# Editing a minibinder against an ester cyclase

The starting design is a 66-residue helical minibinder that lays two helices across the β-strands of an ester cyclase from Actinomycetes.

Target sequence: MADEIKRRVLDVGLDGVIVNLPTRGYTTGLVTRVGEVLGPLAAVGEEESMGGLPQDYRSLYLAYLKCCNEHDFDGMAAFYTPTIKVNDAAMDPAAVAAQFAPIVSAFPDWHWDMRHLVVDDEYISVHFTVTGTHRGVFQGVEPTGRRVSISEFTLYRVEEGKFAEVWDLAEMGAVLQQISRD

Starting binder: SMKNMPLTMLKILKRMAKSGSPDAKEMYRLTLPFMKKEYRKYLKAQLGADNVAAIQAEMEEVFGGN

The predicted pose of the binder on its target:
């Protein structure tokens, strides 16, 4: 029984971002606040978009990463194009950012530590060590107090100072494995 | 979630690494084990566990030669 449950959880690892089924975070108030919070950040990215794209991409990404680590989903959504694709599927920007809500609820200290950043043409490629402490229910598992550490690789295609496509590989199956071990 | 996502990401990372950047080559090297693992999960879902030989052949065709 336990081995079968563990196996099923590990097999879901590629679609780790999708584990956010119960929460969308997409509300009328949230969308309104996103427009108010993110205007200054978009202006920073756009001032360099025509003449200095590679140099701007590092600054753009560091601003985005700051929002991620603050768990500022409204801030994150403003970095996306309206027609953003995530893992080849079109999504609303607010829905993309809201997928992190169940993760940060279960791991309030969820943190992306950037290990590598590569810029080439319109692409940004990033490698993270991601950590957290299990303080809330995650995929039916009650809080264990255990710390997790996983790898995540993300590739972005930038279009006019915003992310138009994202490909994400996170070891989400390893999270369940680490909170279930003795 | 597109089942071909690991291959799309791999193709772009390969192109970046072929441009000669040491950092891009290192990113590709670090990412490759994850890509192999996730693509194997995809093949198991498509072909079923009983098709081990077909899965192994596809993995060698896509990732062979490291």
């Amino acid at each position: 029984m336990a081995d079968e449950i563990k196996r099923r959880v590990l097999d879901v690892g590629l679609d780790g971002v999708i584990v956010n089924l119960p929460t969308r975070g997409y509300t009328t108030g949230l969308v309104t606040r996103v427009g108010e919070v993110l205007g200054p950040l978009a202006a920073v990215g756009e001032e360099e978009s025509m003449g200095g794209l590679p140099q701007d991409y590092r600054s753009l990404y560091l601003a985005y990463l700051k929002c991620c680590n603050e768990h500022d989903f409204d801030g994150m959504a403003a970095f996306y194009t309206p027609t953003i694709k995530v893992n080849d599927a079109a999504m609303d920007p607010a829905a993309v950012a809201a997928q992190f809500a169940p993760i940060v609820s279960a791991f309030p200290d969820w943190h992306w530590d950037m290990r590598h950043l590569v810029v080439d043409d319109e692409y940004i490629s990033v490698h993270f060590t991601v950590t957290g402490t299990h303080r809330g229910v995650f995929q039916g598992v009650e809080p264990t107090g255990r710390r997790v550490s996983i790898s995540e690789f993300t590739l972005y295609r930038v279009e006019e100072g915003k992310f138009a496509e994202v490909w994400d590989l996170a070891e989400m199956g390893a999270v369940l494995q680490q909170i279930s071990r003795d | 979630s597109m089942k071909n996502m690991p291959l799309t990401m791999l193709k772009i990372l390969k192109r970046m690494a072929k441009s000669g950047s040491p950092d891009a080559k290192e990113m590709y090297r670090l990412t490759l084990p994850f890509m192999k693992k996730e693509y194997r999960k995809y093949l198991k879902a498509q072909l079923g566990a009983d098709n081990v030989a077909a899965i192994q052949a596809e993995m060698e065709e896509v990732f062979g030669g490291n």

On the binder's first helix, Met9 and Ile12 meet the target's Leu155 and Trp167. On the second, Met27 nestles among the target's His116, Val118, Ser125, Val126, His127 and Phe153, while Leu30, Thr31 and Phe34 also touch that phenylalanine. Throughout, residues numbered above 66 belong to the target, and the rest to the binder unless stated.

All structures and binding effects here are computed predictions, not laboratory measurements. Each variant is compared with the parent sequence, the best design so far.

## A24T, M27K and F34Y

Problem: Which way does predicted binding move with these edits?

Solution: Sharply downward, and the binder cannot be placed reliably. Burying a charge in Met27's niche is a plausible cause, though the edits are not separated.

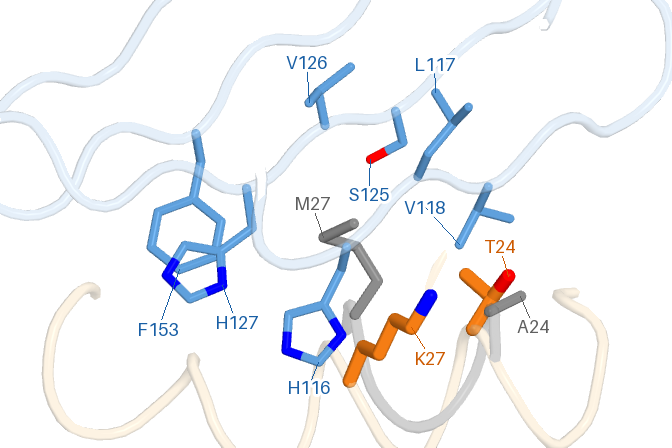
M27K and A24T on the earlier pose near target Val118 and Phe153, with old side chains gray, new ones orange and target residues blue. These views use one predicted model apiece and draw its polar contacts as dashes; the discussion ignores those that don't recur across predictions.

## K41L

Problem: Does the K41L variant gain or lose predicted affinity?

Solution: It gains, and K41L is carried forward. Neither side chain at this second-helix position steadily touches the target. Nearby Lys37 gains a salt bridge to Glu171, which Glu38 also approaches, so the benefit may be indirect.

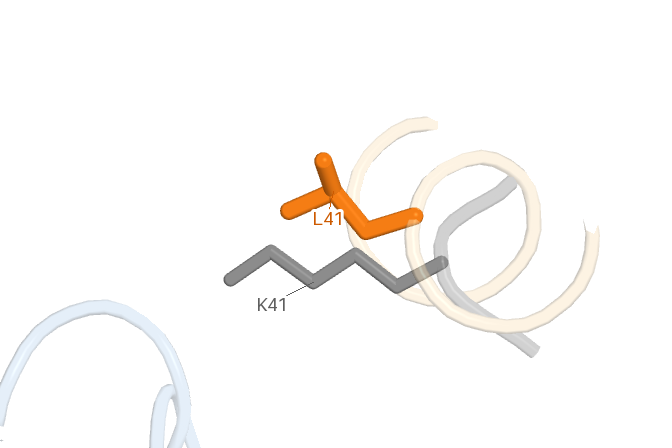
K41L, with the old binder laid onto the new pose.

## M27L, L30G and T31E

Problem: Are these edits likely to hurt the interaction?

Solution: Yes, the predicted damage is severe, and no dependable pose emerges. All three original residues touch Phe153. Glycine removes a side chain and glutamate brings charge, both probably poor matches for that ring.

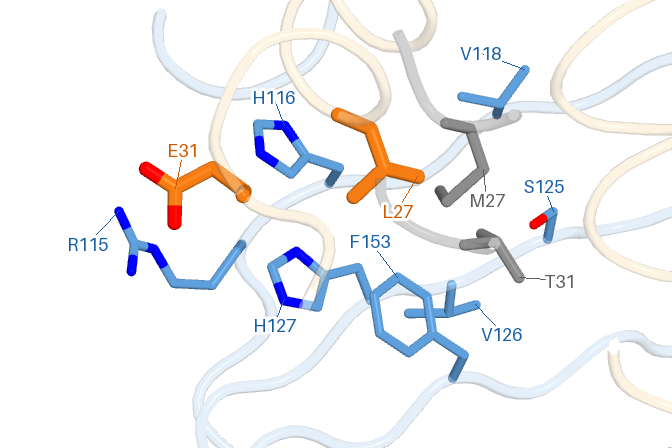
M27L and T31E near target His116 and Phe153.

## R15H and M27Q

Problem: Where does modelled binding go with this pair?

Solution: Far down. His15 loses arginine's salt bridge to Asp121 and its contact with Tyr123. Gln27 touches Val118 and hydrogen-bonds to Ser125, but gives up most of methionine's packing.

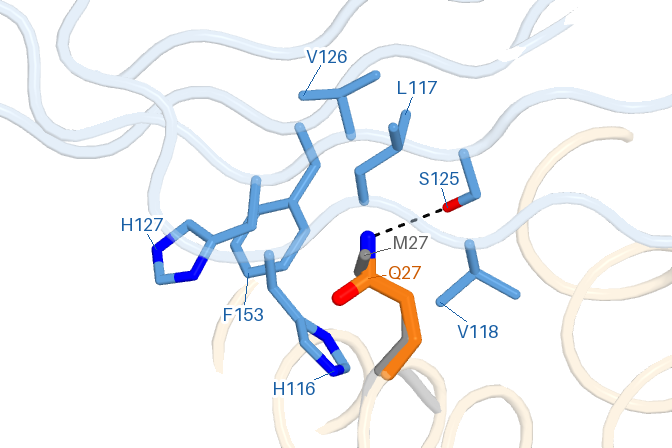
M27Q near target Val118 and Ser125.

## M27N

Problem: Is M27N expected to gain or lose affinity?

Solution: It loses heavily. Asn27 hydrogen-bonds to Ser125 but keeps none of methionine's packing. This lone edit suggests that a short polar side chain cannot replace a long nonpolar one that fills the niche.

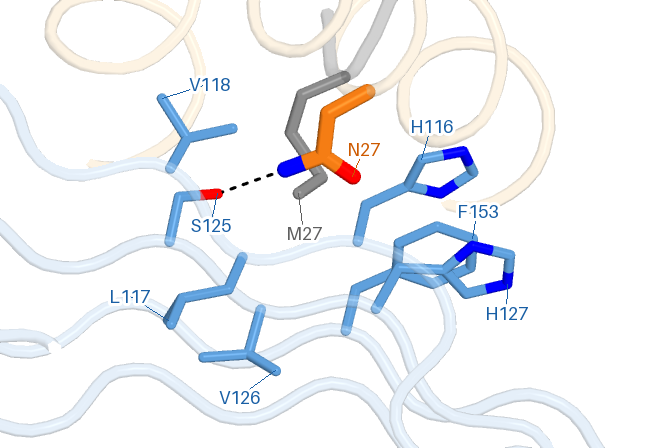
M27N near target Ser125, His127 and Phe153.

## F34L

Problem: Is F34L likely to weaken binding?

Solution: No, predicted binding stays about level, and the parent sequence stands. The pose shifts and Leu34 misses Ala170, but it still reaches Ser151, Phe153, Leu169 and Glu171. An aromatic ring seems optional here.

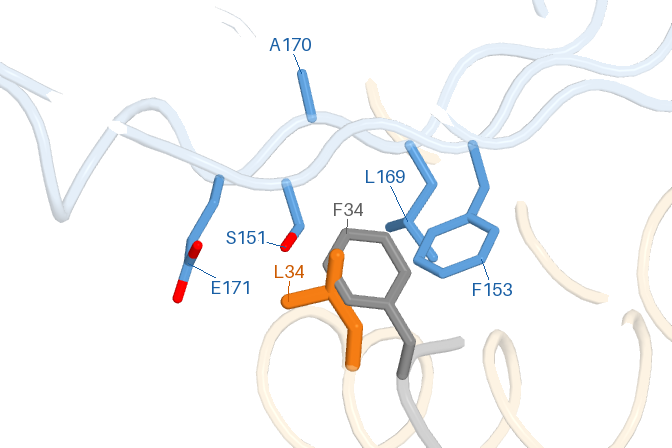
F34L near target Phe153 and Leu169.

## I12Q

Problem: Which direction does computed binding take with I12Q?

Solution: Downward. Gln12 keeps Tyr123 and Leu155, but in a shifted pose both it and Thr8 lose Trp167. A polar amide probably suits this greasy patch less well than isoleucine.

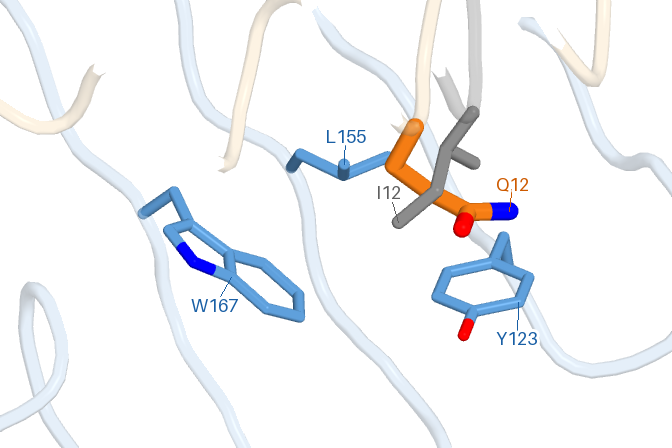
I12Q among target Tyr123, Leu155 and Trp167.

## M9V, M27L and L30N

Problem: Does this variant gain or lose modelled affinity?

Solution: It loses a great deal. Val9 retains only Trp167, Leu27 lets go of His116 and Val118, and Asn30 merely grazes His116 and His127. Packing thins at every edited position, so no single edit can be blamed.

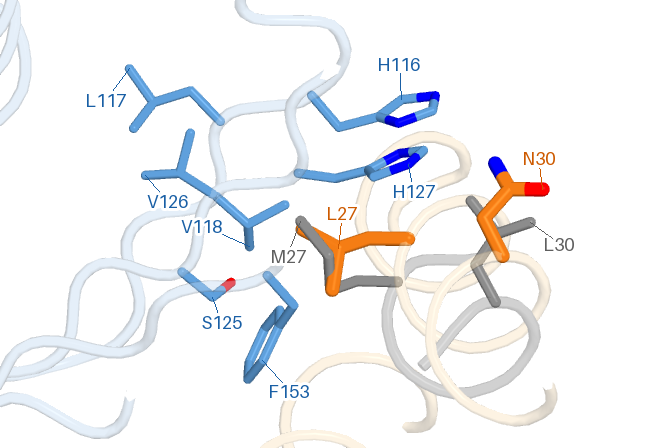
M27L and L30N near target His116 and His127.

## A45S

Problem: Should we expect A45S to hurt?

Solution: No, the predicted interaction is much the same, and the edit is not kept. Neither alanine nor serine at this second-helix position makes lasting contact with the target.

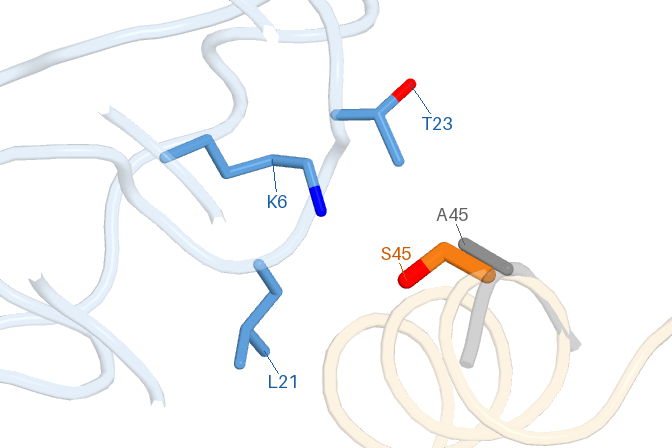
A45S near target Lys6, Leu21 and Thr23, with the old binder on the new pose.

## L30H

Problem: Which way does L30H move predicted binding?

Solution: Steeply downward. His30 stays against Phe153 but loses His116, and Ile12 parts from Trp167. Leucine's nonpolar branch apparently fits here better than a polar ring.

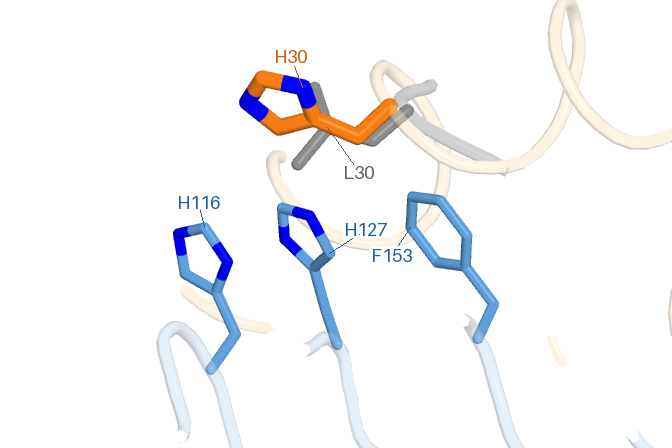
L30H near target His116, His127 and Phe153.

## M9L, L30F and E38L

Problem: Do these edits raise or lower computed affinity?

Solution: They lower it greatly. The original residues touch Trp167, Phe153 and Leu169, among others, but the variant has no trustworthy pose to compare. Hydrophobicity alone seems insufficient.

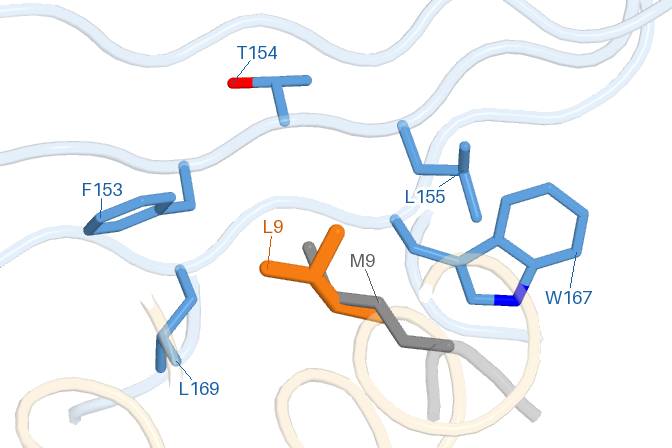
M9L on the earlier pose near target Leu155 and Trp167.

## M2F and M5K

Problem: Is this pair likely to harm binding?

Solution: No, it is predicted to help, and both edits join the parent sequence. Position 2 has no stable contact just before or after the change. Lys5 gives up methionine's contacts with Asn87, Asp88 and Trp167, while Thr8 gains a hydrogen bond to Asp88. These contacts do not clearly explain the improvement.

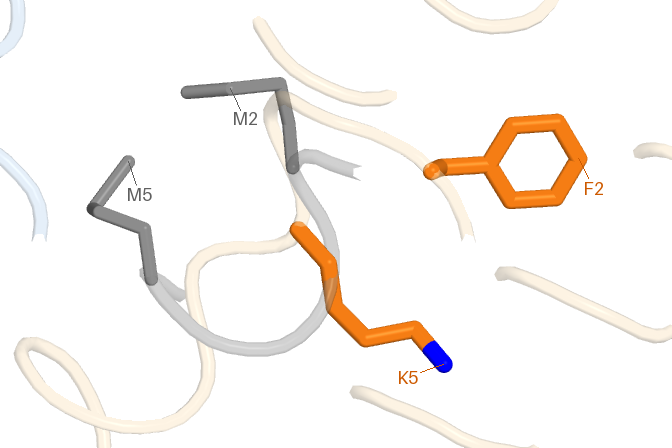
M5K and M2F, with the old binder on the new pose.

## M9W, F34M and K37P

Problem: Where do these edits take modelled binding?

Solution: Far downward, with a shifted pose. Trp9 extends its reach to Asp168 and Leu169, but Met34 loses Ser151 and Pro37 drops the Glu171 salt bridge. Tryptophan may crowd the interface, and proline may distort the second helix.

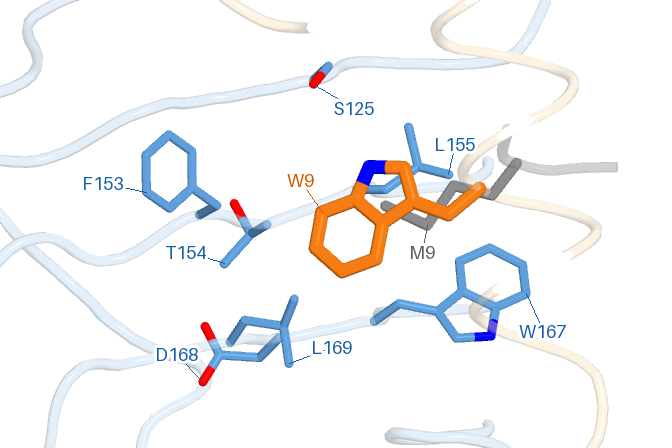
M9W near target Trp167 and Leu169, with the old binder on the new pose.

## R15Y, D23S and E38D

Problem: Does this variant gain or lose predicted affinity?

Solution: It loses badly. Tyr15 lacks arginine's light touch on Tyr123, position 23 still brushes Val118, and the shorter Asp38 keeps only Leu169. The pose shifts and Lys37 loses its salt bridge, which may contribute.

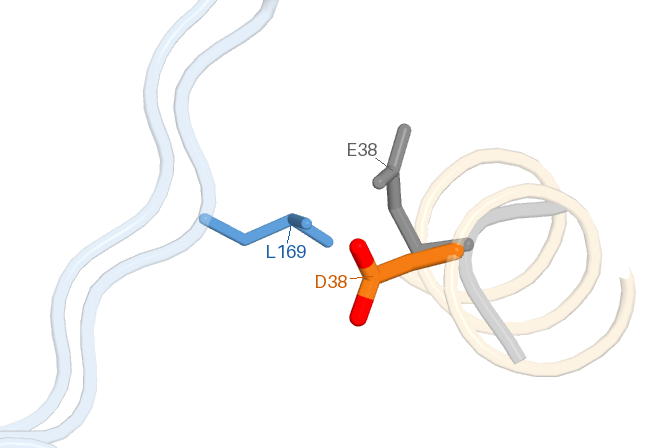
E38D beside target Leu169, with the old binder on the new pose.

## V52K

Problem: Is V52K likely to hurt the interaction?

Solution: Yes, predicted binding weakens. This third-helix position has no steady target contact either way, yet Phe34 loses Ala170 and Glu38 loses Glu171. The effect is presumably indirect.

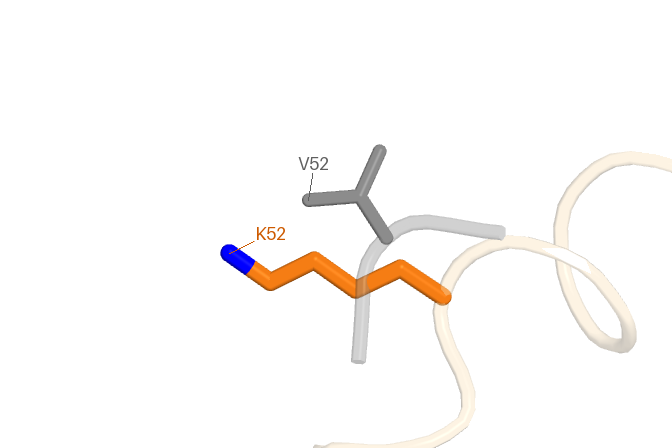
V52K, with no target residue close enough to draw.

## L7K and E60D

Problem: Which direction does computed binding move with this pair?

Solution: Downward. Neither position, on the first and third helices respectively, holds the target before or after. Phe2 gains Leu169 while Met9 loses Thr154 and Phe34 loses Ala170, leaving the cause unclear.

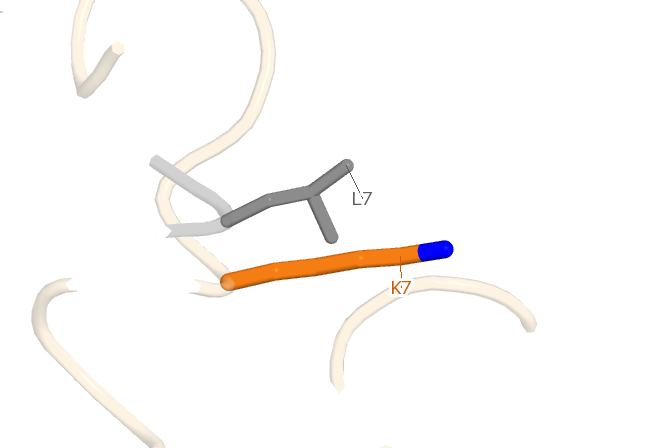
L7K, with no target residue in range.

## R15E and F34I

Problem: Is this variant expected to gain or lose affinity?

Solution: It loses affinity. Glu15 no longer brushes Tyr123, and Ile34 misses Ser151 and Ala170. Glutamate may be unwelcome near the acidic Asp121 loop, but its effect is not isolated.

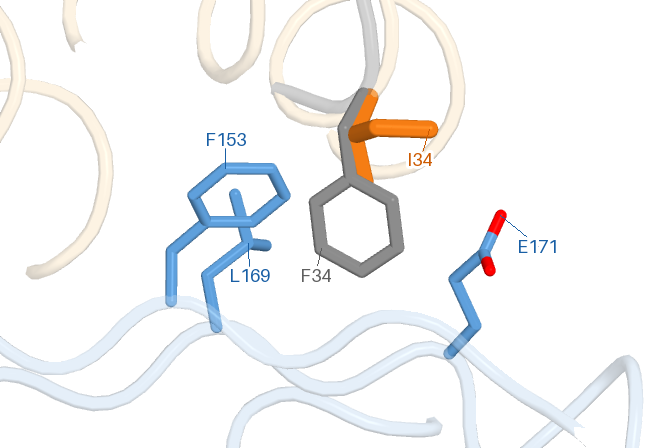
F34I near target Phe153, Leu169 and Glu171, with the old binder on the new pose.

## P6L, V52K and E61D

Problem: Are these edits likely to weaken the interaction?

Solution: No, they are predicted to strengthen it, and all three are kept. Leu6 reaches Leu169, which proline does not, while positions 52 and 61 stay off the interface. Phe2 gains the target's Leu14 and Leu169, although Met9 loses Phe153 and Thr154. The new nonpolar packing may help, but the edits arrive together, and V52K alone is unfavorable.

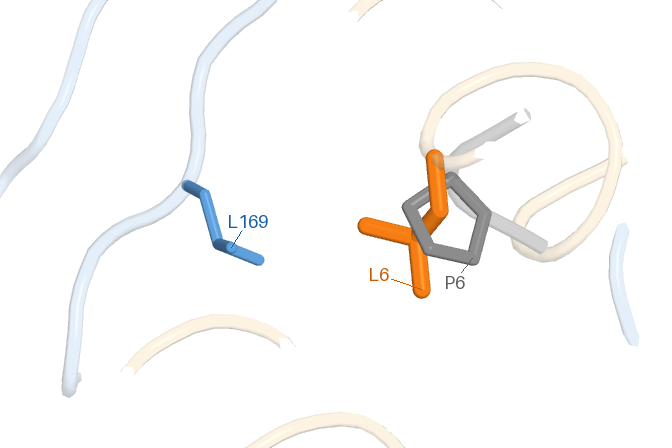
P6L beside target Leu169, with the old binder on the new pose.

## The final design

The best design carries M2F, M5K, P6L, K41L, V52K and E61D. Its interface is confidently modelled, and its predicted binding is far better than the starting design's.

Final binder: SFKNKLLTMLKILKRMAKSGSPDAKEMYRLTLPFMKKEYRLYLKAQLGADNKAAIQAEMEDVFGGN

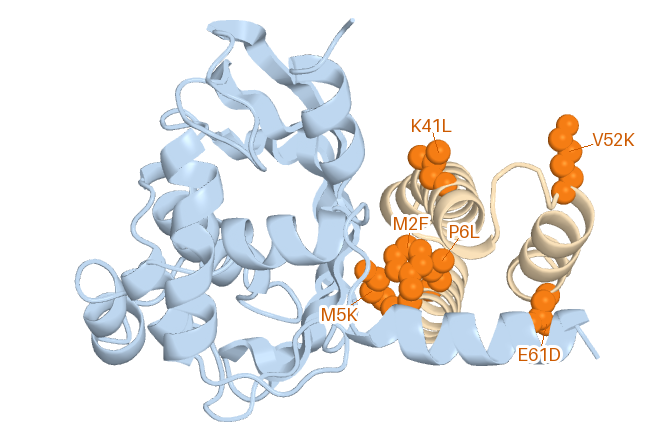
The final complex, with the target pale blue, the binder pale orange and changed side chains as orange spheres.

## What this target wants

The predictions favor well-fitted nonpolar side chains across the target's strands. Single edits support methionine at 27, filling the niche between Val118 and Phe153, leucine at 30 against His116 and Phe153, and isoleucine at 12 against Tyr123, Leu155 and Trp167. Met9 also looks worth keeping, though it changes only alongside other edits. Position 34 accepts phenylalanine or leucine.

Around this core, the favored design covers Leu169 with Phe2 and Leu6. It also offers positive charges to the acidic loops, pairing Arg15 with Asp121 and Glu122, and Lys37 with Glu171.

The predictions argue against polar replacements at 12, 27 and 30, even where a hydrogen bond forms. More tentatively, they discourage extra bulk at 9 or 30, and glycine or proline within the second helix.